Student: A proline sits just before the end of the target chain, with binder side chains gathered around it. The target is a bacterial ester cyclase, and the binder is an 84-residue minibinder.

Target sequence: MNAKDLVATYIEEVWNCGNLAALSDLTAPGFTYHLGGQPPRDLAGMEQFLAGTREAFPDWRVTVESIVGNESLVAVRWSGEVTHLGLFHGAPATGKKVSVSGINLYRIEGGKVAQEWEQMDSLGMLGQLGILPT

Starting binder: SEGEAMAEELIFGALWMANQLMRYARARFPPEDVEEIRRRMQEVIDRKAELLRNHPELPREELERILVEAHEEFLEIIRDAMRR

Folding the sequences together gives this model.
Amino acid sequence: MNAKDLVATYIEEVWNCGNLAALSDLTAPGFTYHLGGQPPRDLAGMEQFLAGTREAFPDWRVTVESIVGNESLVAVRWSGEVTHLGLFHGAPATGKKVSVSGINLYRIEGGKVAQEWEQMDSLGMLGQLGILPT
Amino acid sequence: SEGEAMAEELIFGALWMANQLMRYARARFPPEDVEEIRRRMQEVIDRKAELLRNHPELPREELERILVEAHEEFLEIIRDAMRR
Repeated sequence: MNAKDLVATYIEEVWNCGNLAALSDLTAPGFTYHLGGQPPRDLAGMEQFLAGTREAFPDWRVTVESIVGNESLVAVRWSGEVTHLGLFHGAPATGKKVSVSGINLYRIEGGKVAQEWEQMDSLGMLGQLGILPT
Repeated sequence: SEGEAMAEELIFGALWMANQLMRYARARFPPEDVEEIRRRMQEVIDRKAELLRNHPELPREELERILVEAHEEFLEIIRDAMRR
């Protein structure tokens, strides 16, 4: 499986399906997940983050809009529509459907995802949810 | 432990929300008001993080209620600034 196919599989199984066995199988020892300048999360932290994401947005699913890279580094532009049905970082469910989008970068090592960096349009999402102050 | 890992993820969630609200505030308020908002949000974060870390044995619902309270306090800080 080439690097782009690996990343597409990772997004489908891990992000879209919430498959924690796939998370373990597709990541390298020492895997780290990086969101928007937050301290990196290890595998256990990533498992907790995915669980929180699916609690807030049980229908979480994203489409790979663009994918580019080589055998060691892959970038993905993604988008999706999700419904805010659970607690999201202290914000109670709004019931609103929102558009989400972002770019992730993946470092590949030994046929496994070694690092994942994510930048998403967080203010766009929060604005759509109606939870920014008025 | 599992409760300790949960507490840290909830603290990360509070930090993430505060950061988004600070980005909102920086776009809308003069620098002195932004610094006061930042200071007040940090005080909320420090208090709630202490509660979450010191009581990881609490039921998930109670830990999540602390996080909801943090969110409500963040919003009130910004609303206070808007009223001035």

How do they meet?

Tutor: The binder's first and third helices lie against a site made largely of loops, including that proline, P133, and the stretch from L87 to P92. The target's L123 and L126 add hydrophobic surface, while its R41 and E55 form salt bridges with binder E9 and R60. All structures and binding outcomes here come from computation, with nothing measured. Each candidate is a mutation of the incumbent, the best binder so far, and is compared with it.

Student: What does R23Y do in the first helix?

Tutor: Predicted affinity is essentially unchanged. Arginine lies against target L123, and tyrosine does the same. An aliphatic stem and an aromatic ring seem to cover this leucine equally well, so R23 stays.

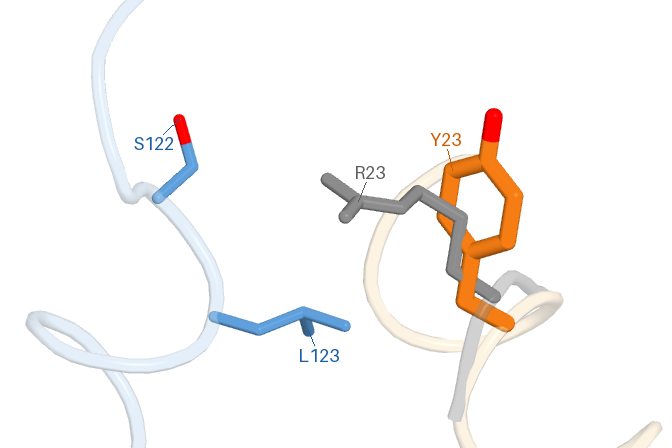
R23Y near target S122 and L123, with the old side chain gray, the new one orange and target residues blue. Each close-up shows one of several predicted models, with close polar atoms joined by dashes; the text goes by what most predictions agree on, which may be fewer bonds.

Student: And E64Y, in the third helix?

Tutor: It underperforms in silico. The glutamate touches target L87 but sits near the like charge of target E55, so replacing it looks attractive. Yet the tyrosine candidate has no reliable docked arrangement. The ring may be too bulky, though the contacts cannot settle that. E64 remains.

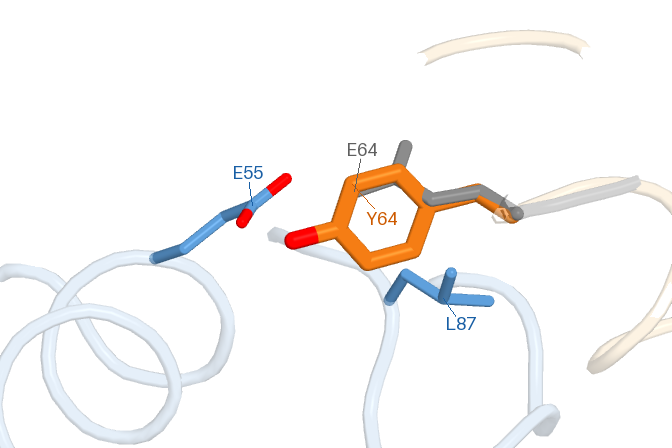
E64Y laid onto the incumbent's pose, beside target E55 and L87.

Student: How does F12L fare?

Tutor: Predicted affinity rises. Phenylalanine rests on target P39 and R41. Leucine keeps P39 and gives up R41, and a backbone hydrogen bond to target Q38 appears. Leucine's side chain cannot make hydrogen bonds, so its smaller size probably helps indirectly, letting the helix settle against the loop. This candidate becomes the incumbent.

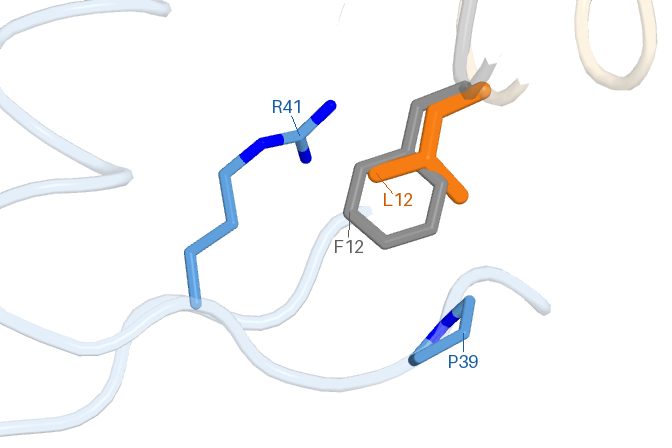
F12L with target P39 and R41.

Student: What about L67M?

Tutor: The prediction has it level with the incumbent. Leucine in the third helix presses on target H89 and G90, whereas methionine only grazes G90. Losing contact at no apparent cost suggests that the leucine's packing brings little net benefit. The mutation is not kept.

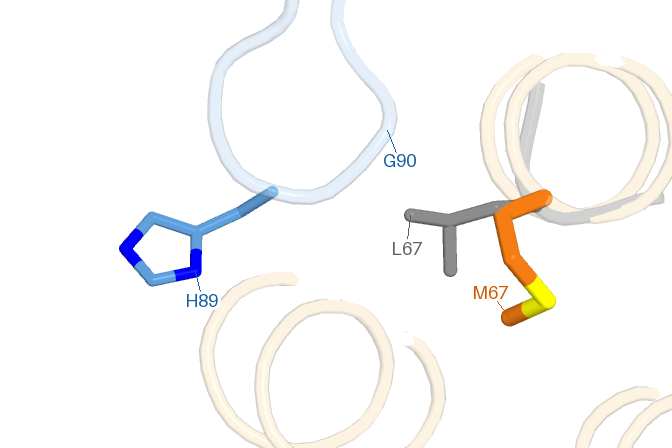
L67M with target H89 and G90.

Student: What happens with W16F?

Tutor: Predicted affinity falls sharply. This first-helix tryptophan reaches target Q38, F88, H89, S122 and L126, tying separate parts of the site together. With phenylalanine, the complex cannot be modelled with confidence. A single ring presumably cannot span what the larger indole does, so W16 stays.

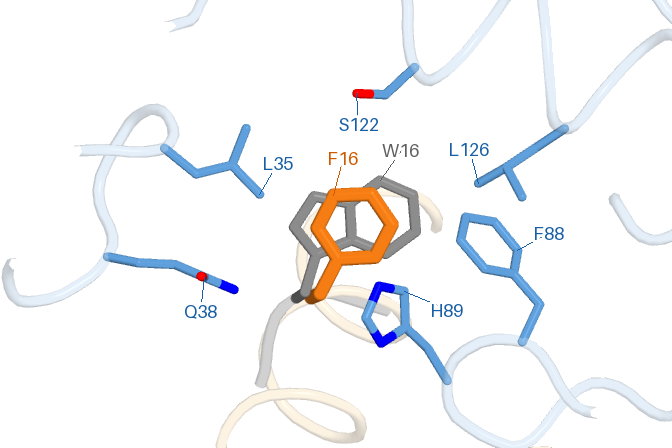
W16F laid onto the incumbent's pose, among target L35, Q38, F88, H89, S122 and L126.

Student: And Q20V, a turn along that helix?

Tutor: There is no real change in predicted affinity. Glutamine contacts target L126, and valine adds S122 and L123. A hydrophobic group suits those leucines, but a longer list of neighbors need not mean a better interface. The incumbent keeps Q20.

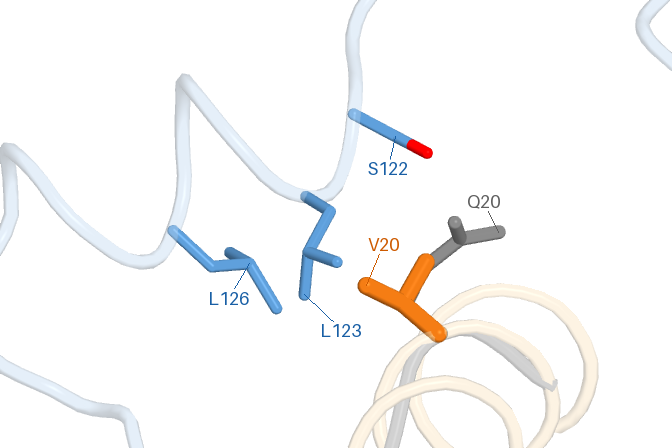
Q20V with target S122, L123 and L126.

Student: How does W16I compare?

Tutor: It comes out far behind in the prediction. Tryptophan's contacts, from target Q38 across to L126, give way to an uncertain placement of the binder. Isoleucine is hydrophobic but short and branched, so hydrophobicity alone appears insufficient here. It is dropped.

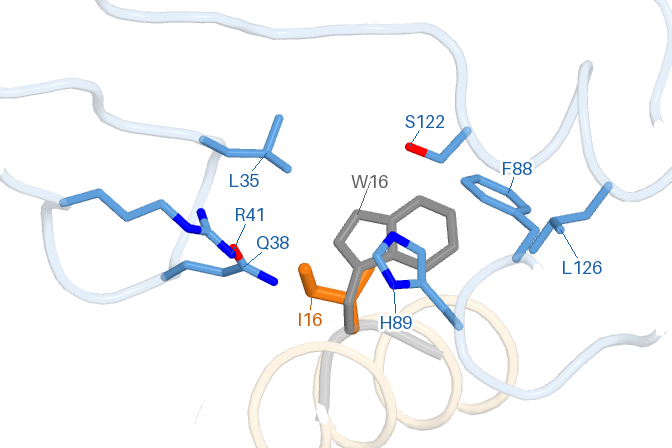
W16I laid onto the incumbent's pose, with target residues including Q38, R41, F88, H89 and L126.

Student: What does V68D do in the third helix?

Tutor: Predicted affinity decreases steeply. In the incumbent, valine only brushes target L87, G90 and P92, yet aspartate leaves no dependable pose. Those neighbors offer a carboxylate no countercharge, and shielding it from water is likely to be costly. V68 stays.

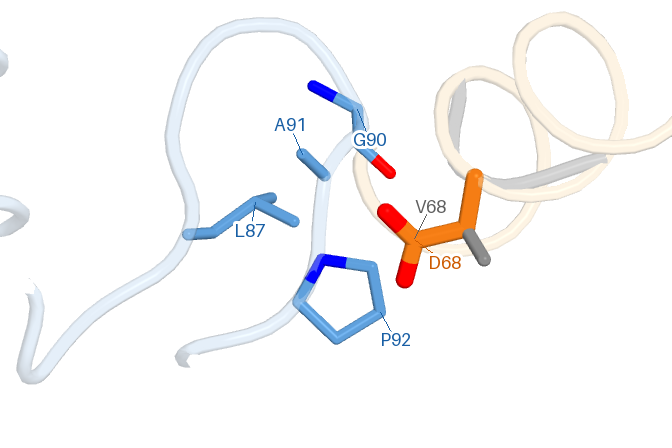
V68D laid onto the incumbent's pose, facing target L87, G90, A91 and P92.

Student: And M17N?

Tutor: That candidate underperforms badly in silico. Methionine, in the first helix, lies against target H89 and L126. With asparagine, the binder's position becomes uncertain. A short polar amide is probably a poor substitute for a long nonpolar chain on that surface, and M17 is retained.

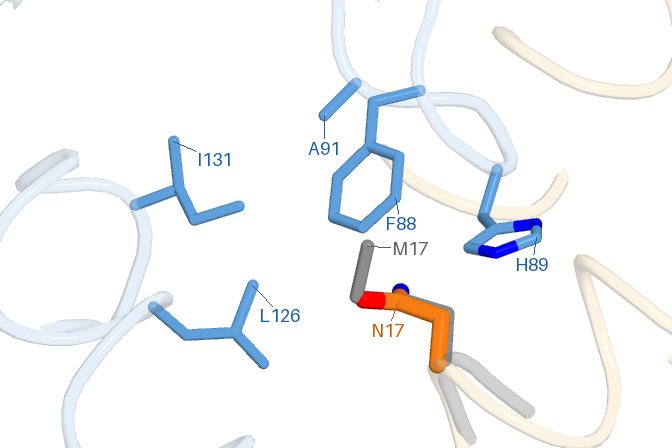
M17N laid onto the incumbent's pose, near target F88, H89, A91, L126 and I131.

Student: What comes of Y24E?

Tutor: A large fall in predicted affinity. This first-helix tyrosine lies on target L132 and P133 and hydrogen-bonds to the P133 backbone. Glutamate yields no trustworthy complex. It has no ring to lay on the proline and, when charged, cannot donate a hydrogen bond. Either loss could matter, as could the new charge. Y24 stays.

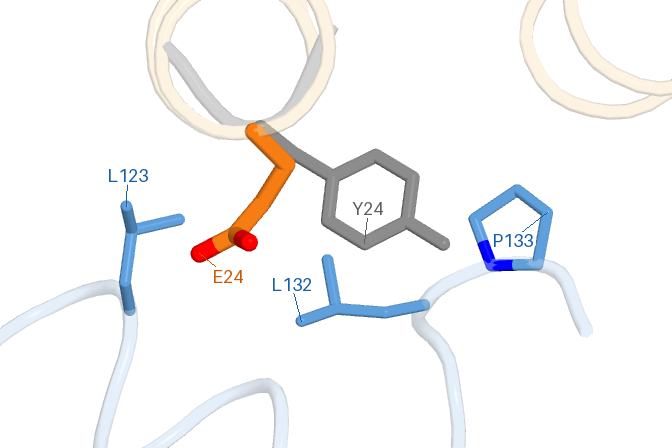
Y24E laid onto the incumbent's pose, by target L123, L132 and P133.

Student: What about M17Y?

Tutor: It comes out well behind in the prediction, by a wide margin. Methionine's fit against target H89 and L126 is again replaced by an unresolved binding mode. Tyrosine is large and rigid, while asparagine is short and polar. Together they suggest a space that wants a flexible hydrophobic chain of about methionine's size, so the incumbent holds.

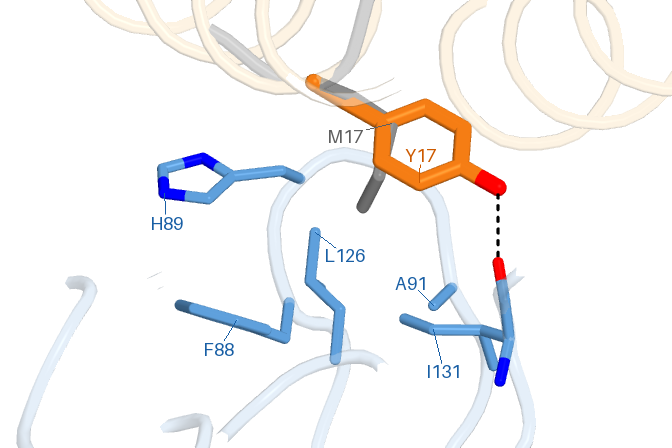
M17Y with target F88, H89, A91, L126 and I131.

Student: How does L12Y turn out?

Tutor: Predicted affinity decreases. Tyrosine still sits on target P39, but the backbone hydrogen bond to Q38 is gone. The original phenylalanine lacks that bond too, which supports the idea that an aromatic ring keeps the helix from settling here. L12 is kept.

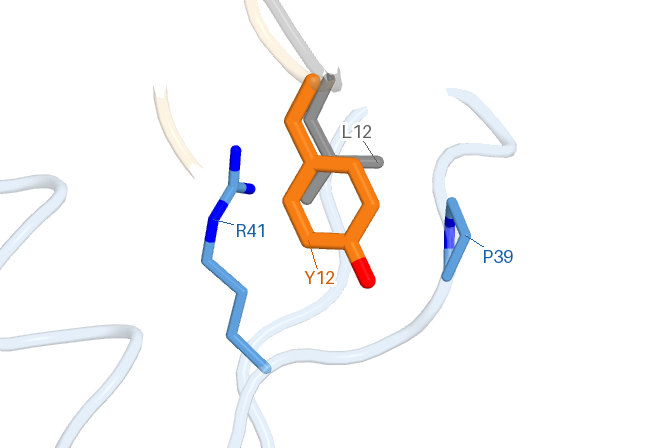
L12Y with target P39 and R41.

Student: And W16S?

Tutor: Predicted affinity falls a long way. Serine is tiny and polar, with little prospect of replacing the indole against target F88, H89 and L126, and no convincing pose emerges. This fits the picture of a position that needs a broad surface. The tryptophan remains.

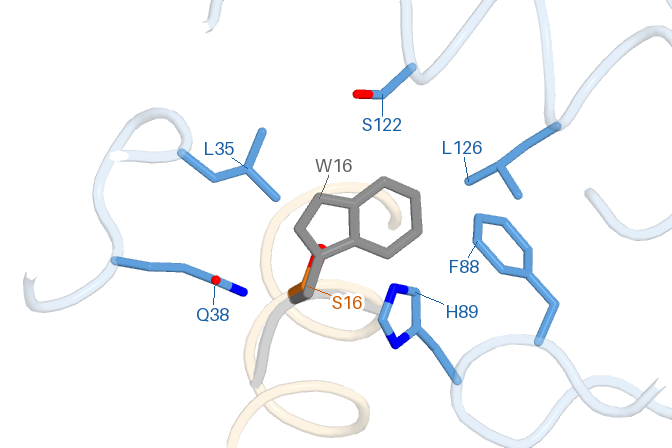
W16S laid onto the incumbent's pose, among target L35, Q38, F88, H89, S122 and L126.

Student: What does V68A do?

Tutor: It underperforms the incumbent in silico. Valine's light contacts with target L87, G90 and P92 shrink to a faint one with G90. Elsewhere, binder L12 loses its backbone hydrogen bond to Q38, and Y24 loses contact with target L132. Valine may therefore help set how the whole binder sits, a role that neither alanine nor aspartate fills. It stays.

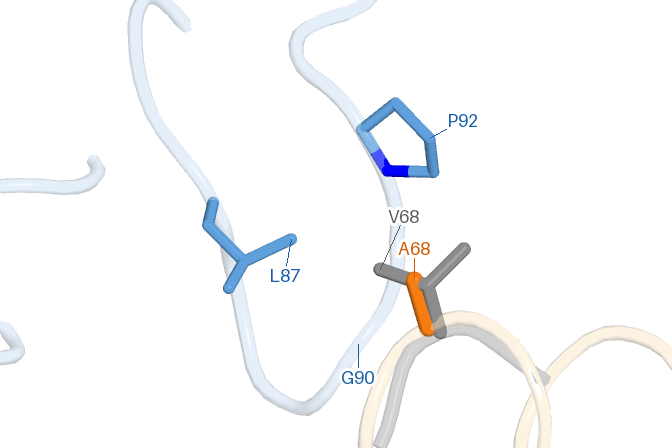
V68A with target L87, G90 and P92.

Student: And L67A, next door?

Tutor: Predicted affinity increases substantially. Leucine's packing on target H89 and G90 dwindles to a slight touch of G90, while binder W16 gains contact with target L35. Methionine also gives up H89 without any benefit, so small size is the likelier cause. Removing bulk may let the binder seat its tryptophan more fully. This is the new incumbent, carrying F12L and L67A.

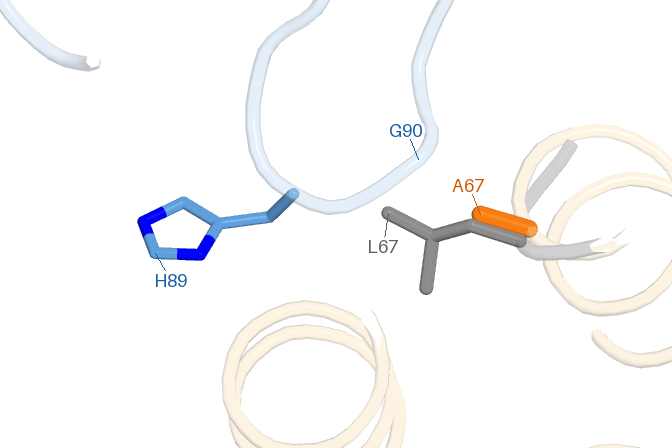
L67A with target H89 and G90.

Student: What happens with W16P?

Tutor: It underperforms heavily in silico. The tryptophan now touches target L35 as well as Q38, F88, H89, S122 and L126, and with proline the docking is unreliable. Proline can disrupt a helix, but the other replacements here fare very poorly too, so losing the indole may be explanation enough. W16 is retained.

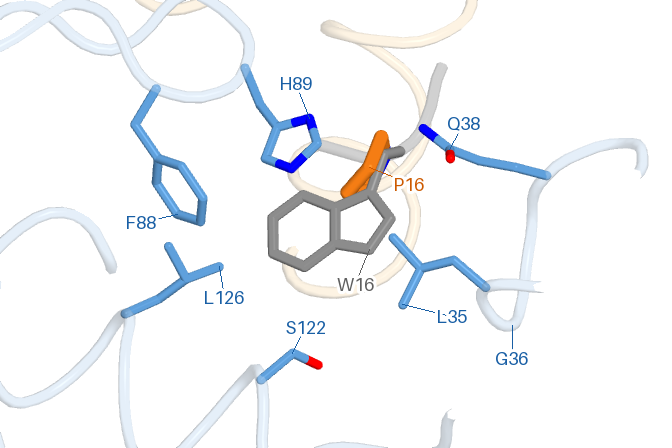
W16P laid onto the incumbent's pose, with target residues including L35, Q38, F88, H89 and L126.

Student: How does H71F fare in the third helix?

Tutor: It comes out ahead in the prediction. Histidine contacts target G90 and A91, and phenylalanine keeps both while extending to P92 and I131. A slightly larger, nonpolar ring plausibly suits this hydrophobic patch, where it links the loop to the target's tail. The mutation joins the incumbent.

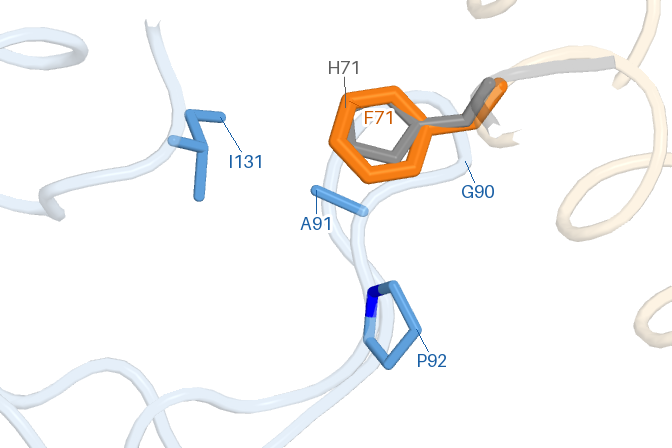
H71F with target G90, A91, P92 and I131.

Student: Which design is best overall?

Tutor: The one carrying F12L, L67A and H71F. It far outperforms the starting binder in silico, and its interface is predicted with confidence.

Final binder: SEGEAMAEELILGALWMANQLMRYARARFPPEDVEEIRRRMQEVIDRKAELLRNHPELPREELERIAVEAFEEFLEIIRDAMRR

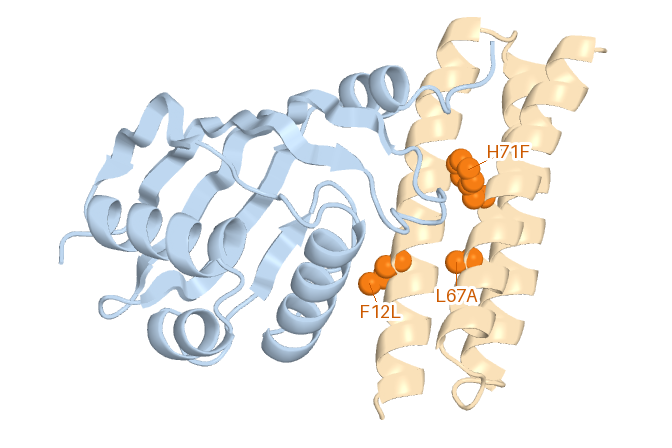
The whole final complex, with the target pale blue, the binder pale orange and the side chains that differ from the start as orange spheres.

Student: So what does this target want from a binder?

Tutor: The predictions favor a first helix anchored by W16, spanning the target from L35 and Q38 to F88, H89 and L126. Beside it they favor flexible, nonpolar M17, and farther along Y24, with its ring and hydrogen bond at target P133. Position 12 does best with leucine, which appears to leave room for the backbone bond to Q38. Positions 20 and 23 tolerate the alternatives tried.

On the third helix, the predictions favor a small residue at 67, valine at 68 and a nonpolar aromatic ring at 71, all facing the target loop around G90. The salt bridges from binder E9 and R60 persist, as does the packing of L75, I78 and M82 on target P133, but no candidate tests their worth.

The changes to avoid, by these predictions, are shrinking W16 or V68, putting acidic residues at 24 or 68, making 17 short and polar, and placing tyrosine at 12, 17 or 64. This site appears to reward matching each side chain to its space, with broad rings at 16, 24 and 71 and less bulk at 12 and 67.